The target was the flagellar protein FliL from Gammaproteobacteria.

Target sequence: MTHMVLLISALMVASAQAEEGAAPSNDVVYVELKPSFVTNYQSRKMGYLKADVTLKVKGGQTAEAVDRHKPAIRHHLVMLFSSQSAEALSSMEGKEMLKETALSEVVAALQEEGEPADVEDILFTSFIVD

Starting antibody Fv, numbered sequentially along each chain: VH: QVQLVQSGAEVKKPGASVKVSCKASGYTSGGYYFNWVRQATGQGLEWMGWMNLYNGNTGYAQKFQGRVTMTRNTSISTAYMELSSLRSEDTAVYYCARYYVIEEDDEITPEDVWGQGTTVTVSS VL: QSVLTQPPSVSAAPGQKVTISCSGSSSIDDDTDIYWYQQLPGTAPKLLIYSNNKRLSGIPDRFSGSKSGTSATLGITGLQTGDEADYYCGTFLEDGTIYLVFGGGTKLTVL

All structures and changes in binding described here were predicted by computation, and none was measured.

## Step 1: Two tyrosine hydroxyls

Heavy-chain Y32F with light-chain Y35F was predicted to be neutral, and neither was kept. Heavy-chain residue 32 moved from target Asn40 to the helical residues Val78 and Ser82. Without its hydroxyl, light-chain residue 35 lost a hydrogen bond to the backbone of target Met46 but still rested against that residue. Gains and losses may have cancelled.

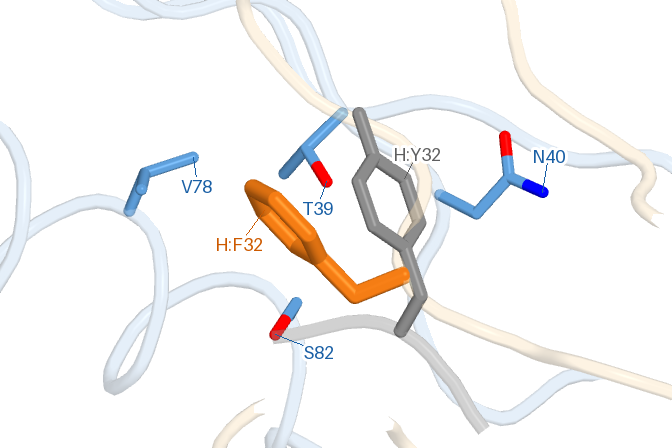
Heavy-chain Y32F, with the old side chain gray, the new one orange, and target Thr39, Asn40, Val78 and Ser82 blue. In every panel, a dashed line is a polar contact in that particular model; the text follows the consensus of the predictions, so the two can differ.

## Step 2: A CDR-H1 glycine

Heavy-chain G31N left predicted affinity about the same and was set aside. The backbone of Gly31 had hydrogen-bonded to target Ser82, whereas the asparagine merely grazed target Asn40, its amide finding no steady partner.

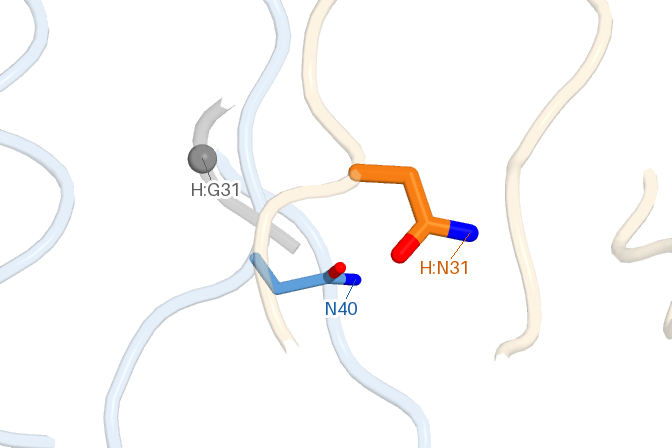
Heavy-chain G31N near target Asn40, with the old binder superimposed on the new pose.

## Step 3: Serine and lysine

Heavy-chain Y54S with light-chain T32K ranked level with the parent sequence, the best design so far, which stayed unchanged. Heavy-chain Tyr54 had covered target Met79, Leu80 and Ser83 and hydrogen-bonded to Glu105. Serine kept the Met79 contact and bonded to target Ser82. The new lysine put a positive charge beside target Arg44, and light-chain Asp33 lost its salt bridge to target Lys45. New heavy-chain contacts elsewhere may have compensated.

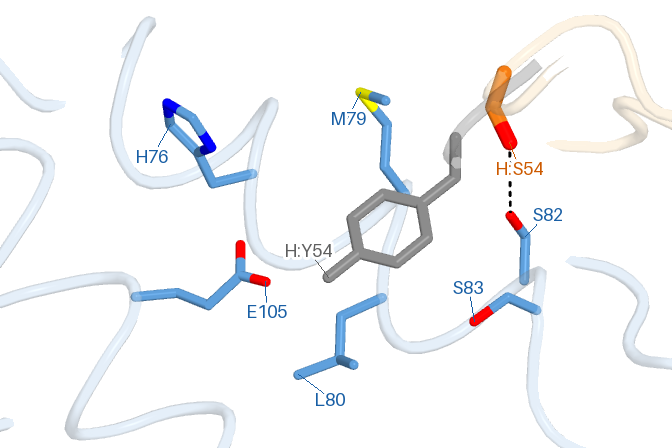
Heavy-chain Y54S with target Met79, Leu80, Ser82, Ser83 and Glu105.

## Step 4: Two CDR-H1 positions

With heavy-chain S29E and Y32F, predicted affinity rose, and both entered the parent sequence. Ser29 had only brushed target Val78; glutamate lay against it and formed a salt bridge with target Arg74. The ring at position 32 left target Asn40 for Val78, Met79 and Ser82, a largely nonpolar patch suited to phenylalanine. Since Y32F had been part of a neutral pair in step 1, glutamate seemed the likelier contributor, although it was not tested alone.

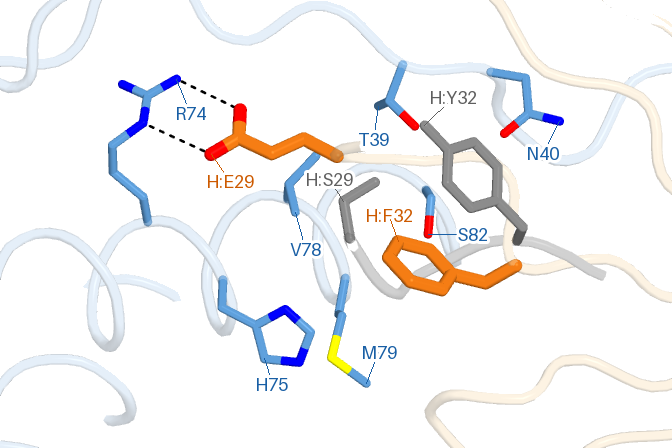
Heavy-chain S29E and Y32F with target Asn40, Arg74, Val78, Met79 and Ser82.

## Step 5: Asparagine and tryptophan

Heavy-chain Y33N and Y54W together were predicted to be neutral and were not retained. Asn33 hydrogen-bonded to target Gln42 but gave up the tyrosine's contacts with target Ser82. Trp54 covered the same target residues as tyrosine, Met79, Leu80 and Ser83, without bonding to Glu105. The larger ring thus reached nothing new.

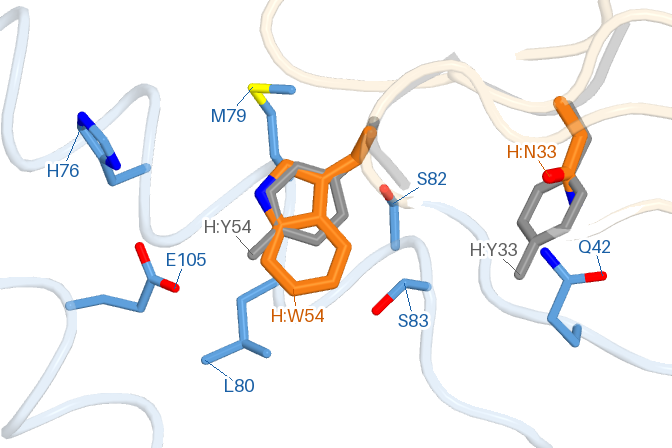
Heavy-chain Y33N and Y54W with target Gln42, Met79, Leu80, Ser82, Ser83 and Glu105.

## Step 6: A CDR-L3 phenylalanine

Light-chain F92K was predicted to be beneficial and was carried forward. Phe92 had touched target Arg44 and Met46, and its backbone had hydrogen-bonded to Arg44. Lysine kept only the packing against Arg44, so local contacts did not explain the gain. Farther away, heavy-chain Tyr27 met target His75, and the backbone of heavy-chain Gly30 bonded to target Thr39 and Asn40. Replacing the ring may have let CDR-H1 settle against this target strand.

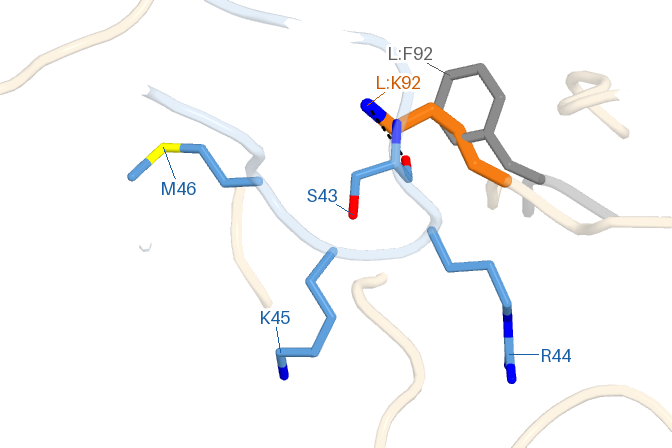
Light-chain F92K with target Ser43, Arg44, Lys45 and Met46.

## Step 7: Two glutamates

Heavy-chain E29S with E111F ranked far worse and was discarded. Glu29 had paired with target Arg74, while Glu111 had made no consistent target contact. The variant could not be placed reliably on the target, so its contacts were unknown. Losing the salt bridge or disturbing CDR-H3 could each have contributed.

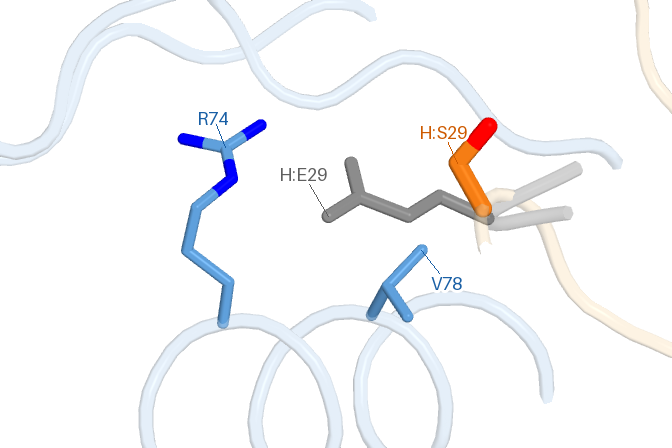
Heavy-chain E29S near target Arg74 and Val78, with the variant superimposed on the earlier design's pose.

## Step 8: Tyrosine and serine

Predicted affinity held steady with heavy-chain F32Y and N55S, and the parent sequence stood. Tyr32 kept target Met79 but lost Val78, while residue 55 skimmed target Ser83 in either form. The backbone bonds of heavy-chain Gly30 disappeared, perhaps offset by new ones from heavy-chain Gly31 and Asn52 to target Asn40 and Ser82, respectively.

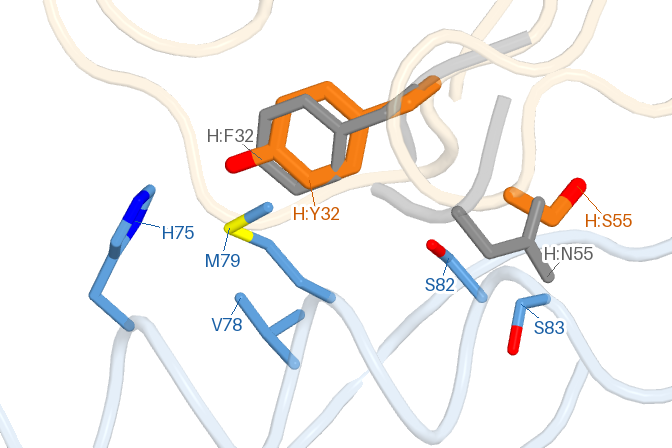
Heavy-chain F32Y and N55S with target His75, Val78, Met79, Ser82 and Ser83.

## Step 9: A CDR-H3 tyrosine

Heavy-chain Y100W was predicted to be neutral and was not adopted. Both rings made only glancing contact with target Asn40. Heavy-chain Gly30 and Gly31 lost backbone bonds to the target strand, while heavy-chain Glu103 gained packing against target Lys50.

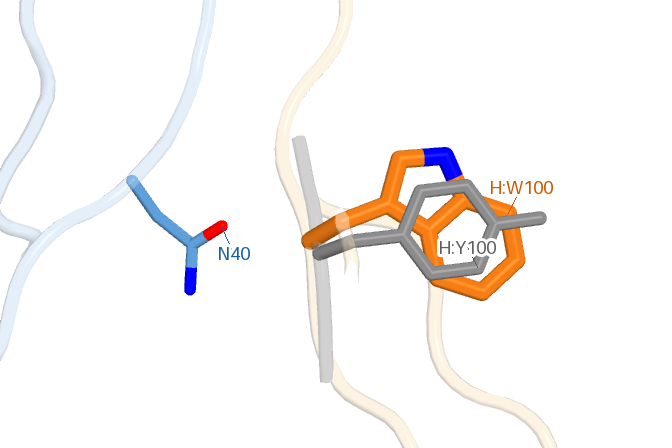
Heavy-chain Y100W beside target Asn40.

## Step 10: Methionine and proline

The variant with heavy-chain Y54M and light-chain D33P was expected to be a weaker binder and was dropped. Of the tyrosine's partners, methionine retained only target Met79. Proline touched target Arg44 and Lys45 but could not reproduce the aspartate's salt bridge to Lys45 or its hydrogen bond to the Met46 backbone. Step 3 had tolerated losing both that ring and that salt bridge, so proline's backbone constraint was a possible cause, though unproven.

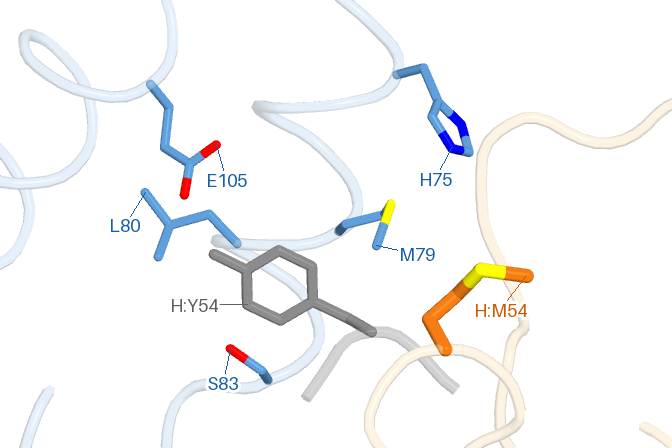
Heavy-chain Y54M with target His75, Met79, Leu80, Ser83 and Glu105.

## Step 11: Two light-chain loops

With light-chain T32S and K92Y, predicted affinity decreased, and neither was kept. Serine preserved the threonine's hydrogen bond to target Arg44. Tyr92 lay against target Arg44 and Met46, as phenylalanine once had, and the heavy-chain contacts gained in step 6 vanished. This reversal suggested that an aromatic ring here hindered the seating of CDR-H1.

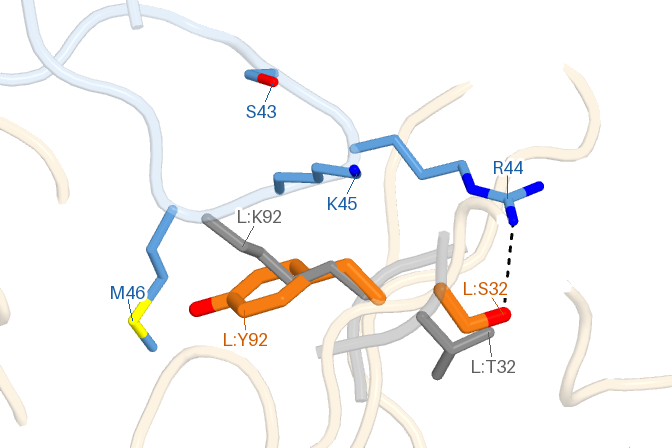
Light-chain T32S and K92Y with target Ser43, Arg44, Lys45 and Met46.

## Step 12: Serine and leucine

Heavy-chain E29S with V101L was predicted to be deleterious and was rejected. Serine lost the salt bridge to target Arg74. Val101 had fitted against target Val38, Thr39 and Asn40, whereas the longer leucine met Asn40, Met46 and Tyr48. Both pairs that removed heavy-chain Glu29 had now ranked worse, consistent with a useful salt bridge, but the leucine could also have mattered.

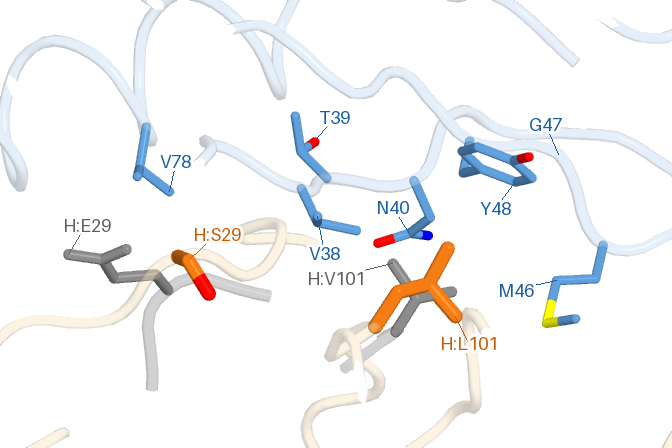
Heavy-chain E29S and V101L with target Val38, Thr39, Asn40, Met46, Tyr48 and Val78.

## Step 13: Glycine and arginine

With heavy-chain N52G and light-chain E94R, predicted affinity fell sharply, and the parent sequence was retained. The arginine replaced a like-charge encounter with target Glu87 by a salt bridge, yet it also lay against positively charged target Arg44. Glycine lost the asparagine's faint contacts with target Ser82 and Ser83 and may have loosened CDR-H2. The binder shifted and CDR-H1 lost backbone bonds, changes that apparently outweighed the new charge pair.

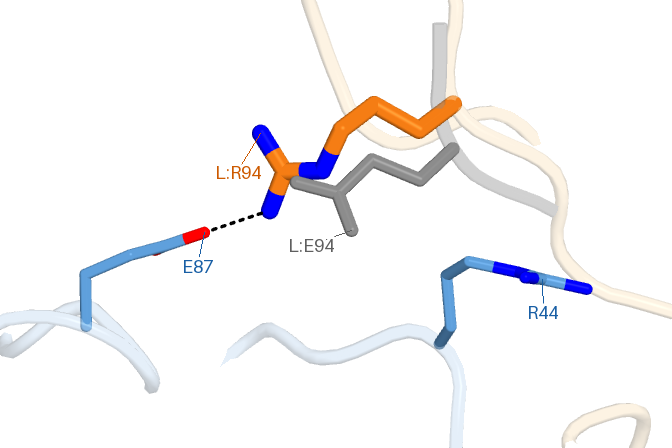
Light-chain E94R with target Arg44 and Glu87.

## Step 14: Tryptophan and serine

Heavy-chain Y33W with light-chain G96S increased predicted affinity, and both joined the parent sequence. Tryptophan kept the tyrosine's packing on target Gln42 and Ser82 and its hydrogen bond to the Ser82 backbone, while exchanging target Tyr41 for Ser83. Nearby, the backbones of heavy-chain Glu29 and Phe32 bonded to target Thr39 and Ser82, respectively, and heavy-chain Leu53 reached target Met79. Light-chain residue 96 had no lasting target contact before or after. The indole, a broad ring that can donate a hydrogen bond, was the more plausible cause, but was not isolated.

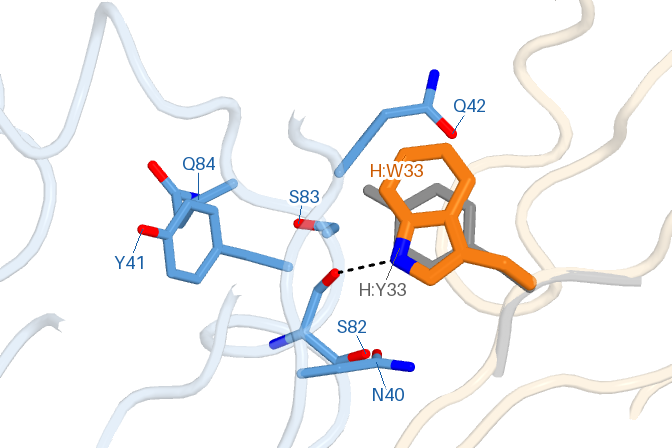
Heavy-chain Y33W with target Tyr41, Gln42, Ser82 and Ser83.

## Step 15: A CDR-H3 charge

Heavy-chain E111K ranked worse and was not carried forward. Neither side chain engaged the target consistently, so direct contacts offered no explanation. Heavy-chain Tyr27 lost its hold on target His75, and heavy-chain Glu29 its backbone bond to target Thr39. Glutamate at 111 may have supported the binding loops indirectly, which would also fit step 7.

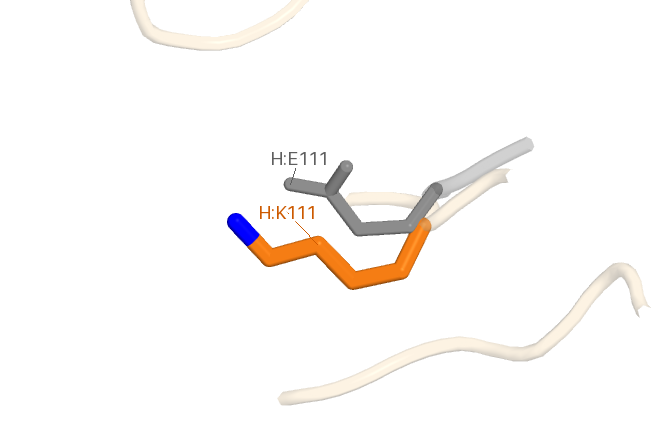
Heavy-chain E111K, with no target residue near enough to be drawn.

## Step 16: Position 100 again

Heavy-chain Y100W, made in the updated parent sequence, was predicted to be deleterious and was discarded. Either ring again only brushed target Asn40. Heavy-chain Gly30 lost its backbone bonds as in step 9, and this time heavy-chain Glu29 lost its bond to target Thr39. A previously neutral mutation may have become costly because CDR-H1 now fitted more closely.

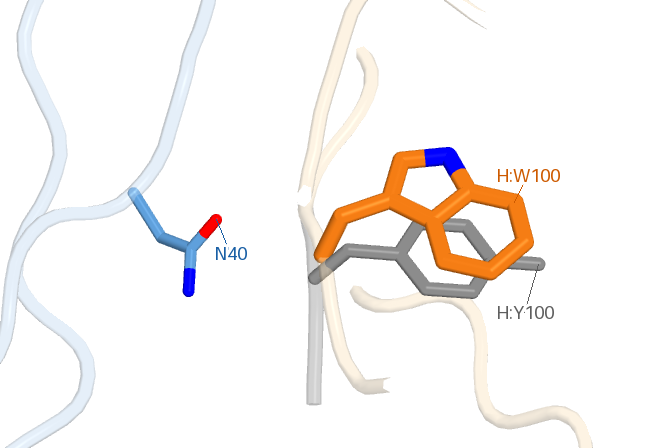
Heavy-chain Y100W next to target Asn40.

## The resulting design

The best design came from step 14 and carried heavy-chain S29E, Y32F and Y33W with light-chain F92K and G96S. It ranked far better than the start, and its interface was predicted with moderate confidence.

Final sequence: VH: QVQLVQSGAEVKKPGASVKVSCKASGYTEGGFWFNWVRQATGQGLEWMGWMNLYNGNTGYAQKFQGRVTMTRNTSISTAYMELSSLRSEDTAVYYCARYYVIEEDDEITPEDVWGQGTTVTVSS VL: QSVLTQPPSVSAAPGQKVTISCSGSSSIDDDTDIYWYQQLPGTAPKLLIYSNNKRLSGIPDRFSGSKSGTSATLGITGLQTGDEADYYCGTKLEDSTIYLVFGGGTKLTVL

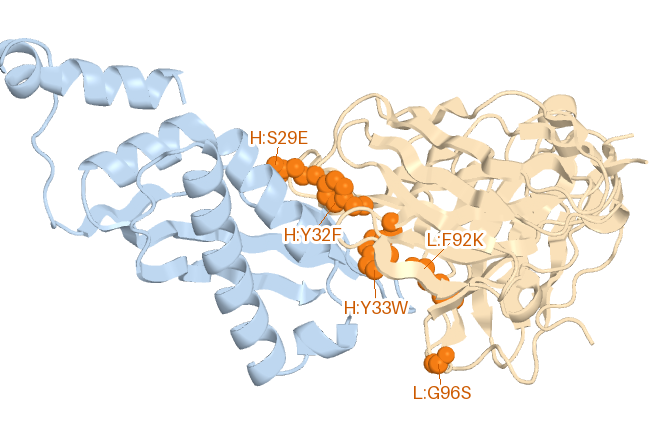
The whole final complex, with the target pale blue, the binder pale orange and side chains that differ from the start as orange spheres.

## What the predictions favored

The predictions favored a CDR-H1 loop spanning the target's helix and strand. In the heavy chain, this meant an acidic residue at 29 facing target Arg74, an aromatic ring at 32 against target Met79, and tryptophan at 33 beside target Gln42, Ser82 and Ser83. The backbone of heavy-chain residues 29 to 31 bonded along target Thr39 and Asn40, although some of these bonds were also lost in neutral variants.

Elsewhere, the favored design kept compact heavy-chain Val101 against the target strand, and acidic heavy-chain Glu103 and light-chain Asp33 opposite target Lys50 and Lys45, respectively. Heavy-chain Tyr54 covered target Met79 and Leu80, but its position seemed fairly tolerant. At light-chain 92, lysine was preferred to an aromatic ring.

The predictions argued against reversing the charge of heavy-chain Glu111 and, in the final design, enlarging heavy-chain Tyr100, despite their scant target contact. On the less certain evidence of paired mutations, they also disfavored heavy-chain E29S, N52G and V101L and light-chain D33P and E94R.